Edits to an antibody Fv against a PadR family transcriptional regulator

The surface covered by this binder was built almost wholly from helices of the target, a PadR family transcriptional regulator from Bacillota. Proteins of this family bind DNA and control transcription. The binder was an antibody Fv, a heavy and a light variable domain, and residues in both chains were numbered sequentially along the sequences shown. Every structure and every outcome described here was computed, by predicting the complex and scoring its interface, and none was measured; whether any of these designs binds is unknown.

Target sequence: MDGQMKKGVLELCILHEVAKKETYGYEILNTIGGVFPGMDRSTVYGVLRRLNADGSTEARMGSGESGGPQRRYYRITESGRAALRELTAEWNAILGAVRKLGIER

Starting design, heavy then light chain: VH: EVKLVESGGGLVQPGGSLKLSCATSGFTVYNHKMYWVRQNSEKRLEWVAFILAGENIKFYADIVKGRFTISRDNAKNTLYLQMSRLKSEDTAMYYCTRIVKFPLSFLIYSYALADWGQGTLVTVSA VL: DIQMTQTTSSLSASLGDRVTISCRASQDIDNYLNWYQQKPDGTVKLLIFYASNLHSGVPSRFSGSGSGTDYSLTISNLEQEDIATYFCQQDYSRSWTFGGGTKLEIL

In silico complex, binder last:
């Protein structure tokens, strides 16, 4: 999978994960690494950085409920939910098209 | 053919109000991200406000927040910028623009201001 | 905000020349950089998107290059119609910012 295609899939996946709950970068890295073995760490953080810069997420500093180390937490914004809806719709349109051609089997 | 025509500019005193209109044709305004961009007397371009495609989600530059409101009338295919409490720093040529989404790769896009109107001049002067 | 700097505000060249206009971002913008042409009458059009992609209808004598913080617009074989001011603009962040512009004059 070429590097640009990985970024598009990552944007969808990261927005989806941040929409579930407020989370931090290392947790996202672990989740993405478990699904996409060999995914480059710098690529994941690059996507996180861009999503924060373009306003799809907001960041805050905080610690866990039990007072662990300070971490940068991300939560999805209203703009981010709109982007997630758009990316999800495009993903589903592609899945629908390839299913009509019978590619899934 | 895509066309954007701004109107409603003019001379106004500080503290005054104006409503700019952007009549569009050749596309459905609801289906596109729409921007107001301004160019001041020093020829610097700066964004003012934008509204998302298919959503009533709006964003404003910090220097106009609370004073300007972007909106659209989908039946008239028209974008608006309501300006209030105008300051001399708001003096500029105001452009209505359409953001076009460019596919780069699977699920990856870039965005640019592909379509511009001719602009409407707002002058805020005592 | 990401600052976009075009250090050359004015540039003179002859018909048929090749010119390069520079644009620097205050941080890495990952090729999310667009170029616009503003004619003397105020008409603005898109030339280049995503650092190097030529917009539909733009002559092939225009090209864009660069990465990271440093970007360039190159115009080869200058023509009279290329008299304009050229602006770079980043779409990396939500607060889209423009360079100060480079005015091109033909001798």
């Amino acid at each position: 999978m070429d590097g640009q295609m990985k970024k598009g899939v990552l944007e969808l996946c990261i927005l989806h994960e941040v929409a579930k709950k407020e989370t931090y970068g290392y947790e996202i890295l672990n989740t993405i690494g478990g699904v996409f073995p060999g995914m480059d760490r710098s690529t994941v953080y690059g996507v996180l950085r861009r999503l924060n810069a373009d306003g799809s997420t907001e960041a805050r500093m905080g610690s866990g409920e039990s007072g662990g180390p300070q971490r940068r937490y991300y939560r999805i914004t209203e703009s981010g939910r709109a982007a997630l809806r758009e990316l999800t719709a495009e993903w589903n349109a592609i899945l629908g098209a390839v299913r009509k051609l019978g590619i899934e089997r | 053919e895509v066309k954007l025509v701004e109107s409603g500019g003019g001379l106004v005193q500080p503290g005054g109000s104006l409503k700019l209109s952007c009549a569009t044709s050749g596309f459905t305004v609801y289906n596109h991200k729409m921007y107001w961009v301004r160019q001041n007397s020093e020829k610097r371009l700066e964004w003012v406000a934008f509204i998302l495609a298919g959503e009533n989600i709006k964003f404003y530059a910090d220097i106009v927040k609370g004073r300007f409101t972007i909106s659209r009338d989908n039946a008239k295919n028209t974008l608006y910028l309501q300006m209030s409490r105008l300051k001399s720093e708001d003096t500029a040529m105001y452009y209505c623009t359409r953001i076009v989404k460019f596919p780069l790769s699977f699920l990856i896009y870039s965005y640019a201001l592909a379509d511009w109107g001719q602009g409407t001049l707002v002058t805020v002067s005592a | 905000d990401i600052q976009m700097t075009q250090t050359t505000s004015s540039l003179s060249a002859s018909l048929g020349d090749r010119v390069t206009i520079s644009c620097r971002a205050s941080q890495d913008i990952d090729n999310y950089l667009n170029w616009y042409q503003q004619k003397p009458d105020g008409t603005v059009k898109l030339l280049i998107f995503y650092a190097s992609n030529l917009h539909s209808g733009v002559p092939s004598r225009f090209s864009g290059s660069g990465s990271g913080t440093d970007y360039s617009l190159t115009i080869s074989n200058l023509e009279q119609e290329d008299i304009a001011t050229y602006f770079c603009q980043q779409d990396y962040s939500r607060s889209w910012t423009f360079g100060g512009g480079t005015k091109l004059e033909i001798l």

Three stretches of the target formed the site. The first helix offered Q4, M5, K7, G8, V9 and L12, a largely greasy strip with one positive charge. A second stretch offered R50, A53 and D54. The third, a long helix, mixed acids (E78, E86, E90) with R85, S79, A82 and the greasy L87, W91 and I94. In the starting model, heavy CDR-H3 lay across the first and third helices: F106 packed on M5, V9, W91 and I94, L107 on G8 and L87, I108 on K7 and G8, and K101 formed salt bridges with E86 and E90. Heavy CDR-H2 followed the third helix, with E55 paired to R85, I57 on E78 and F59 on S79. The light chain held the second stretch through Y32, D91, Y92 and R94, while its D30 formed a salt bridge with K7.

1. The first variant carried F to N at position 59 of the heavy chain, and its predicted affinity decreased relative to the starting design. F59 sat in CDR-H2, where its ring packed on the target's S79. The asparagine only grazed that serine. The likely reason is size: a short polar side chain covers less of the helix than a phenylalanine ring. The starting design remained the reference.

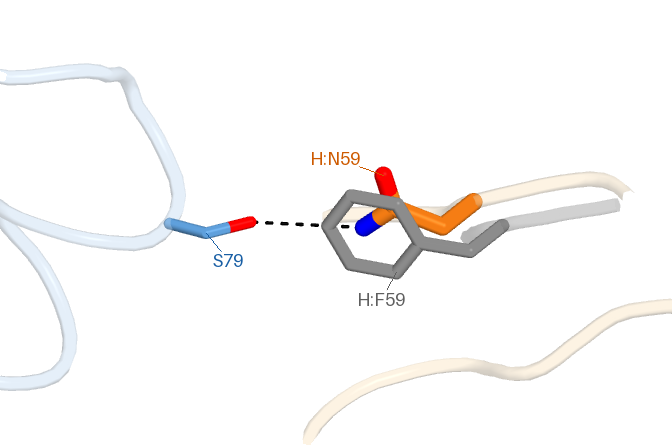
Close-up of heavy F59N, with the old side chain in gray, the new one in orange and the target's S79 in blue. These views use one predicted model apiece and draw its polar contacts as dashes; only those that persist from model to model count as bonds in the text.

2. With E to I at heavy position 55 and Y to K at light position 92, the association with the target seemed to deteriorate severely in the model. E55 had packed on A82 and paired with R85 of the target; light Y92, in CDR-L3, had packed on R50 and A53 and given a backbone hydrogen bond to R50. The antibody could no longer be placed with confidence, so no new contacts could be read. One swap removed the charge facing R85 and the other set a lysine beside R50, and the pair did not show which mattered more. Neither was kept.

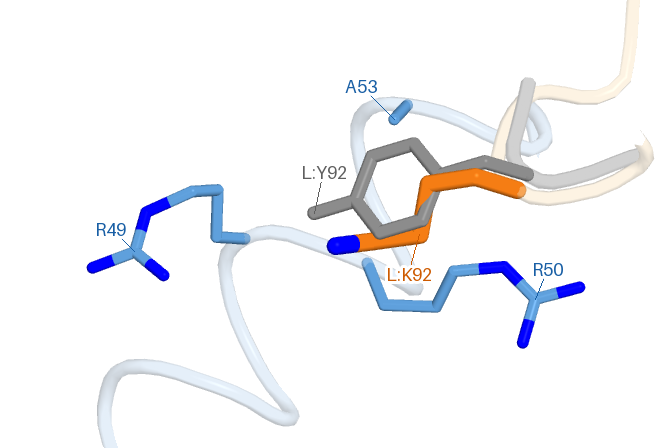
Close-up of light Y92K, the variant laid onto the earlier design's pose, with the target's R49, R50 and A53.

3. When I to N at heavy position 57 was made together with Y to K at light position 92, predicted binding went down, again by a large margin. I57 had packed on the target's E78 from CDR-H2, and Y92 had held R50 and A53 as before. Here too the model gave no trustworthy placement. Lysine at position 92 was common to both failed pairs, which made it a suspect, but neither pair tested it alone. The starting design still stood.

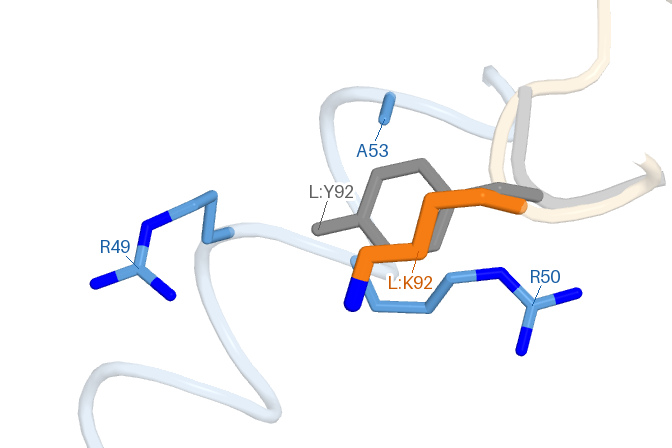
Close-up of light Y92K, the variant laid onto the earlier design's pose, with the target's R49, R50 and A53.

4. In silico, the affinity of the variant with Y to D at light position 92 declined far below that of the best design so far. This swap was made alone, so the loss belonged to it. Aspartate might have been expected to suit the positive R50, yet the confident placement was lost. The charge therefore seems not to have made up for the missing aromatic ring, which had lain against R50 and A53. The swap was dropped.

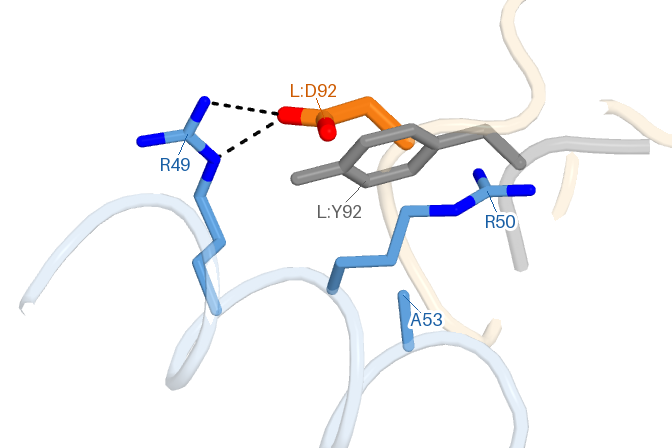
Close-up of light Y92D, with the target's R49, R50 and A53.

5. The next entry, V to E at heavy position 100 with L to I at heavy position 104, was a predicted improvement on the best design so far. Both residues lay in CDR-H3, and neither had held a steady contact with the target. Afterwards E100 still had none, and I104 only brushed Q4. Elsewhere, heavy L107 gained packing on L12, while heavy Y109 lost its hydrogen bond to E90. These small changes do not clearly account for the gain, and the two swaps were not separated. Both were carried forward.

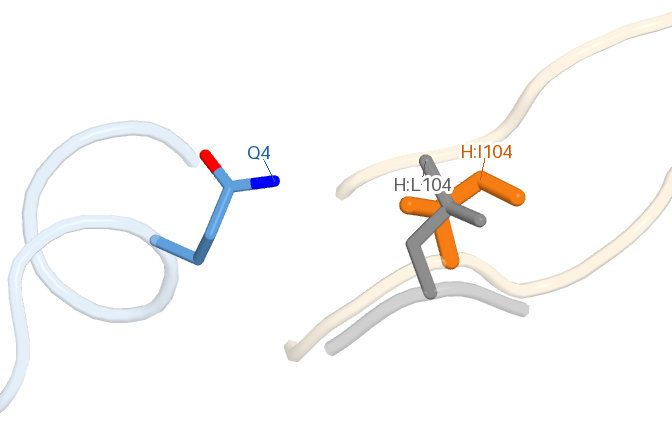
Close-up of heavy L104I, with the target's Q4.

6. The variant with I to L at heavy position 104 and F to I at heavy position 106 had a predicted affinity about matched to the best design so far. The first swap restored the original leucine, which lost the slight touch on Q4. The second replaced a ring that had packed on M5, V9, W91 and I94 with a smaller side chain that packed on M5 alone. That so much lost packing cost so little may reflect the greasy character that isoleucine shares with phenylalanine, though the paired swap could have masked a cost. Neither was adopted.

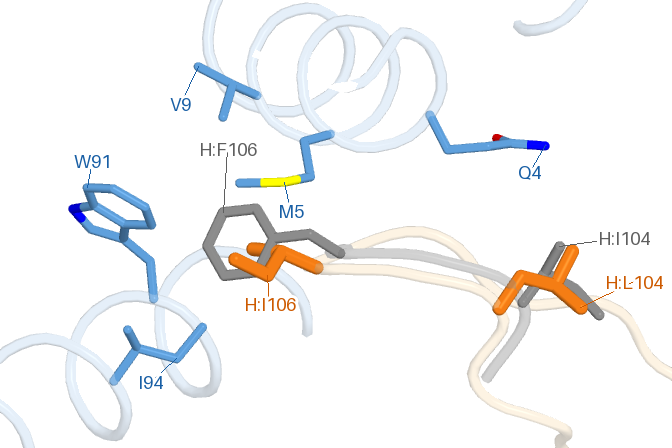
Close-up of heavy F106I and heavy I104L, with the target's Q4, M5, V9, W91 and I94.

7. With Y to R at light position 92, the modelled association with the target seemed to deteriorate badly. The tyrosine had packed on R50 and A53 and hydrogen-bonded to R50 through its backbone; with arginine no confident arrangement remained. Arginine is long enough to cover some surface, but it is not aromatic and it brings a positive charge towards R50. Since aspartate had failed here as well, the lost ring is a better common explanation than charge. Y92 was retained.

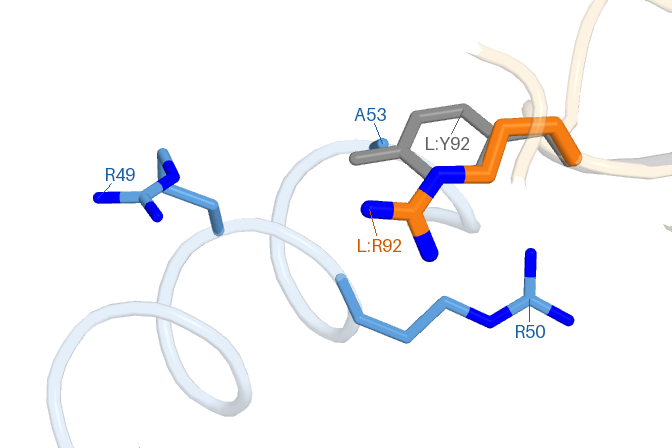
Close-up of light Y92R, with the target's R49, R50 and A53.

8. When I to A was made at heavy position 104, predicted binding stayed about where it was. The alanine gave up the light touch on Q4. Its neighbours in CDR-H3 adjusted: L107 packed on W91 and no longer on L12, and I108 added packing on Q4. The side chain at position 104 had touched the target so little that trimming it probably removed little of value. I104 was kept.

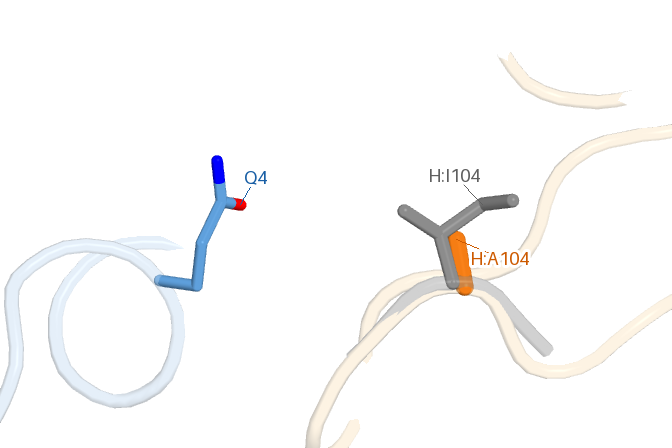
Close-up of heavy I104A, with the target's Q4.

9. In silico, the affinity of the variant with Y to E at light position 32 declined greatly relative to the best design so far. Y32, in CDR-L1, had packed on the target's R50 and hydrogen-bonded to it. The glutamate still packed there and exchanged the hydrogen bond for a salt bridge, and heavy Y109 regained its hydrogen bond to E90. On contacts alone this looked like a fair trade, so they do not explain the size of the loss. Losing the broad aromatic ring beside R50 may be part of it. Y32 stayed.

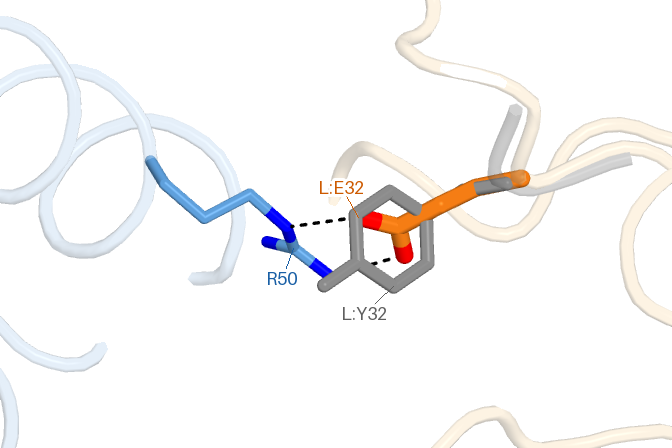
Close-up of light Y32E, with the target's R50.

10. The entry combining Y to L at heavy position 109 with Y to Q at light position 92 was a steep predicted regression from the best design so far. Y109 had by then only grazed L87 and E90, whereas Y92 held its usual place against R50 and A53. No confident placement survived. Glutamine is polar but uncharged, so this result also fits a need for the ring at position 92, although the leucine at 109 may have contributed. Both swaps were discarded.

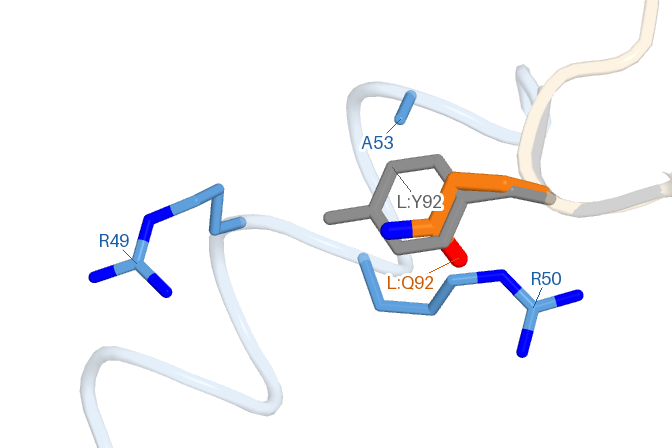
Close-up of light Y92Q, the variant laid onto the earlier design's pose, with the target's R49, R50 and A53.

11. The variant with R to K at light position 94 was roughly matched to the best design so far in predicted affinity. R94, in CDR-L3, had joined its backbone to that of the target's A53 and packed its side chain on D54. Lysine did both. It keeps the positive charge beside the acidic D54, which probably explains why so little changed. The arginine remained in place.

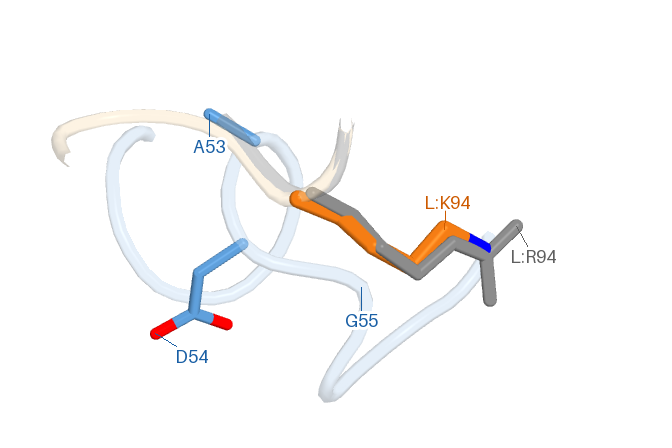
Close-up of light R94K, with the target's A53, D54 and G55.

12. With F to M at heavy position 106 and S to W at light position 93, the predicted association seemed to deteriorate sharply. F106 had filled the greasy patch formed by M5, V9, W91 and I94, while S93 had only skimmed A53 and D54. The model no longer placed the antibody with confidence. Tryptophan is far bulkier than serine and may have crowded the light chain's contact with the target, but the methionine was not tested alone and could share the blame. Neither swap was kept.

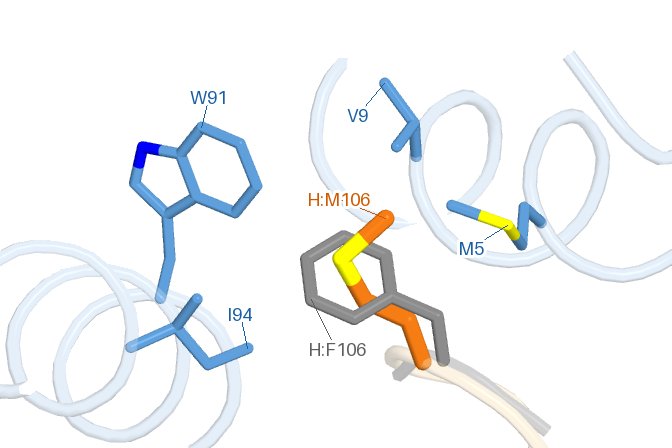
Close-up of heavy F106M, with the target's M5, V9, W91 and I94.

13. When D to S was made at light position 91, predicted binding stayed nearly level. D91 had given R50 a hydrogen bond from its backbone, not from its acidic side chain. The serine merely brushed R50 and that bond was no longer seen; heavy Y109 regained its hydrogen bond to E90, and heavy L107 lost its packing on L12. The near-tie suggests that the acidic group itself was doing little here. D91 was left unchanged.

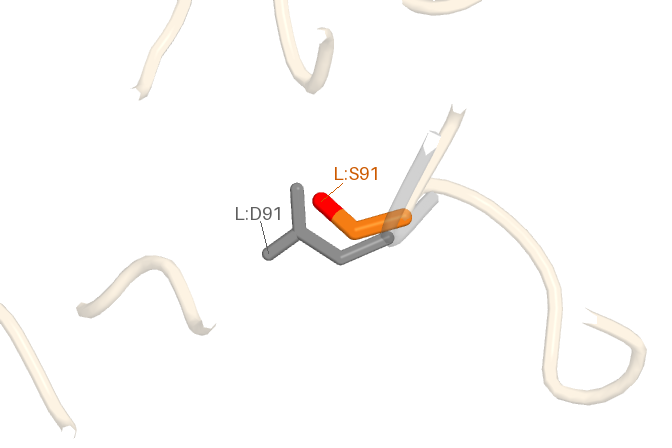
Close-up of light D91S, with no target residue close enough to be drawn.

14. In silico, the affinity of the variant with E to K at heavy position 55 and I to N at heavy position 57 declined relative to the best design so far. E55 had formed a salt bridge with R85; the lysine just grazed it. N57 replaced packing on E78 with a hydrogen bond to the same residue. Heavy F59 also lost its packing on S79, and heavy S105 its packing on Q4. Placing lysine near the target's arginine sets like charges together, a plausible cost, though the two swaps were not separated. Both were rejected.

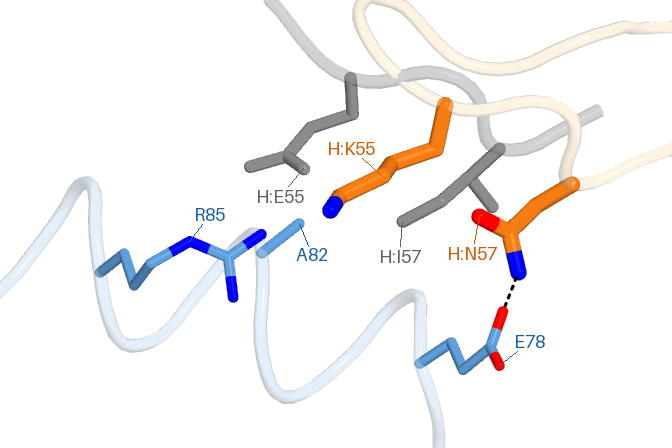
Close-up of heavy I57N and heavy E55K, with the target's E78, A82 and R85.

15. The entry with I to R at heavy position 104 was a predicted regression from the best design so far. The isoleucine had lightly touched Q4; the arginine made no steady contact, and light D91 lost its backbone hydrogen bond to R50. Alanine had been tolerated at this position, so the lost touch on Q4 is unlikely to be the cause. A long, charged side chain without a partner on the target may be the difference. I104 was retained.

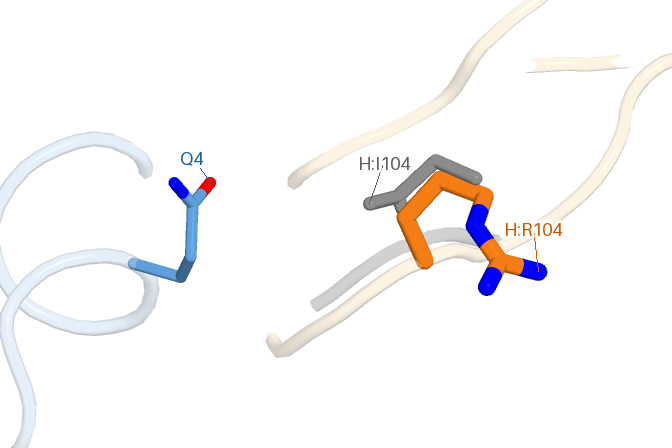
Close-up of heavy I104R, with the target's Q4.

16. The variant with I to A at heavy position 99 had a predicted affinity increased relative to the best design so far. I99 lay at the start of CDR-H3 and had no steady contact with the target, and neither did the alanine. The only listed change at the interface was a loss, that of heavy S105 packing on Q4. The contacts therefore do not explain the gain. A99 was carried forward.

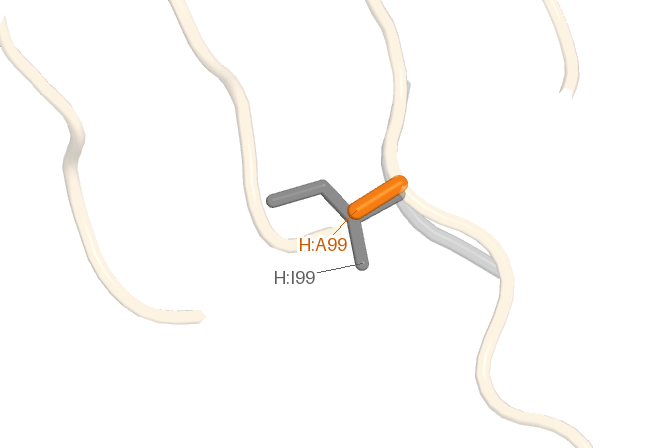
Close-up of heavy I99A, with no target residue close enough to be drawn.

17. With I to L at heavy position 108, the association with the target seemed to improve in the model. I108 had packed on K7 and G8 of the first helix. The leucine kept both and added Q4, and heavy S105 again packed on Q4, while light Y50 lost its hydrogen bond to that residue. Isoleucine and leucine are equally greasy and differ only in shape, so a better fit against the helix is the likely reason. L108 joined the design.

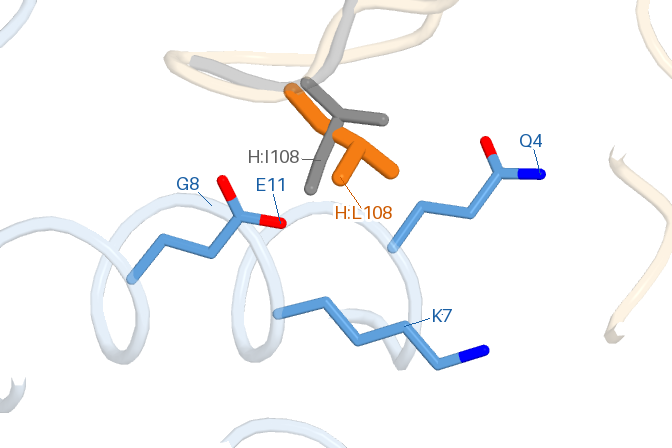
Close-up of heavy I108L, with the target's Q4, K7, G8 and E11.

18. When Y to R was made at heavy position 111, predicted binding went down by a large margin. Y111 had just touched E86. The arginine formed a salt bridge with D54 instead, and the whole antibody shifted on the target. Heavy K33 then paired with E86, and heavy F102 packed on E90 and I94, but the salt bridge from K101 to E86 was lost, as was the packing of L52 on S79 and of S105 on Q4. The new charge pairs apparently did not repay the disturbed arrangement. Y111 was kept.

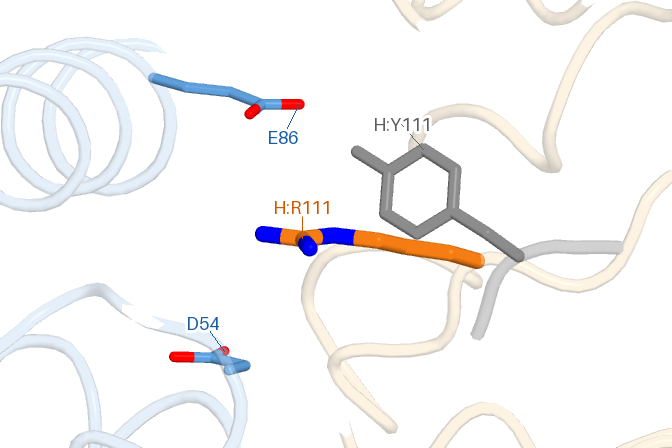
Close-up of heavy Y111R, with the target's D54 and E86.

The best design overall was therefore the one reached with I108L. It differed from the start by four swaps, all in heavy CDR-H3: I99A, V100E, L104I and I108L. Its predicted affinity was far better than that of the starting design, and its interface was modelled with confidence.

Final design, heavy then light chain: VH: EVKLVESGGGLVQPGGSLKLSCATSGFTVYNHKMYWVRQNSEKRLEWVAFILAGENIKFYADIVKGRFTISRDNAKNTLYLQMSRLKSEDTAMYYCTRAEKFPISFLLYSYALADWGQGTLVTVSA VL: DIQMTQTTSSLSASLGDRVTISCRASQDIDNYLNWYQQKPDGTVKLLIFYASNLHSGVPSRFSGSGSGTDYSLTISNLEQEDIATYFCQQDYSRSWTFGGGTKLEIL

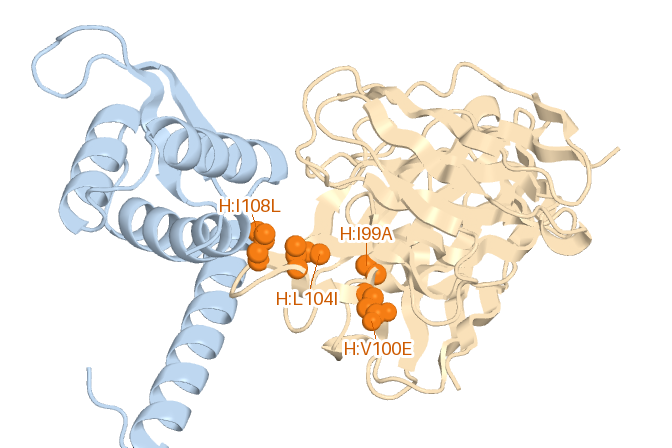
The whole final complex, with the target in pale blue, the binder in pale orange and the side chains that differ from the start as orange spheres.

Taken together, the predictions favored a binder that kept two aromatic anchors on the light chain. Tyrosine at position 92, lying against R50 and A53, was the clearest case: aspartate and arginine each failed badly alone, and lysine and glutamine failed in pairs. Tyrosine at position 32 also appeared necessary, since a salt bridge to R50 did not replace it. Positions 91 and 94 were more forgiving: serine and lysine, respectively, cost little.

On the heavy chain, the greasy strip of the first and third helices favored greasy side chains from CDR-H3. Leucine was preferred to isoleucine at position 108. At 106, phenylalanine made the widest contact; isoleucine was tolerated alongside a second swap, and the failure with methionine was clouded by its partner. Position 104 accepted alanine but not arginine. Alanine at 99 helped for reasons the contacts do not show, and the benefit of glutamate at 100 was never separated from that of isoleucine at 104.

Along the third helix, the predictions favored phenylalanine over asparagine at heavy position 59 and, less certainly, an acid at 55 to face R85 and isoleucine at 57 to cover E78. What they advised against was trading an aromatic residue for a charge, even where an opposite charge lay within reach: that exchange lost heavily at light positions 32 and 92 and at heavy position 111.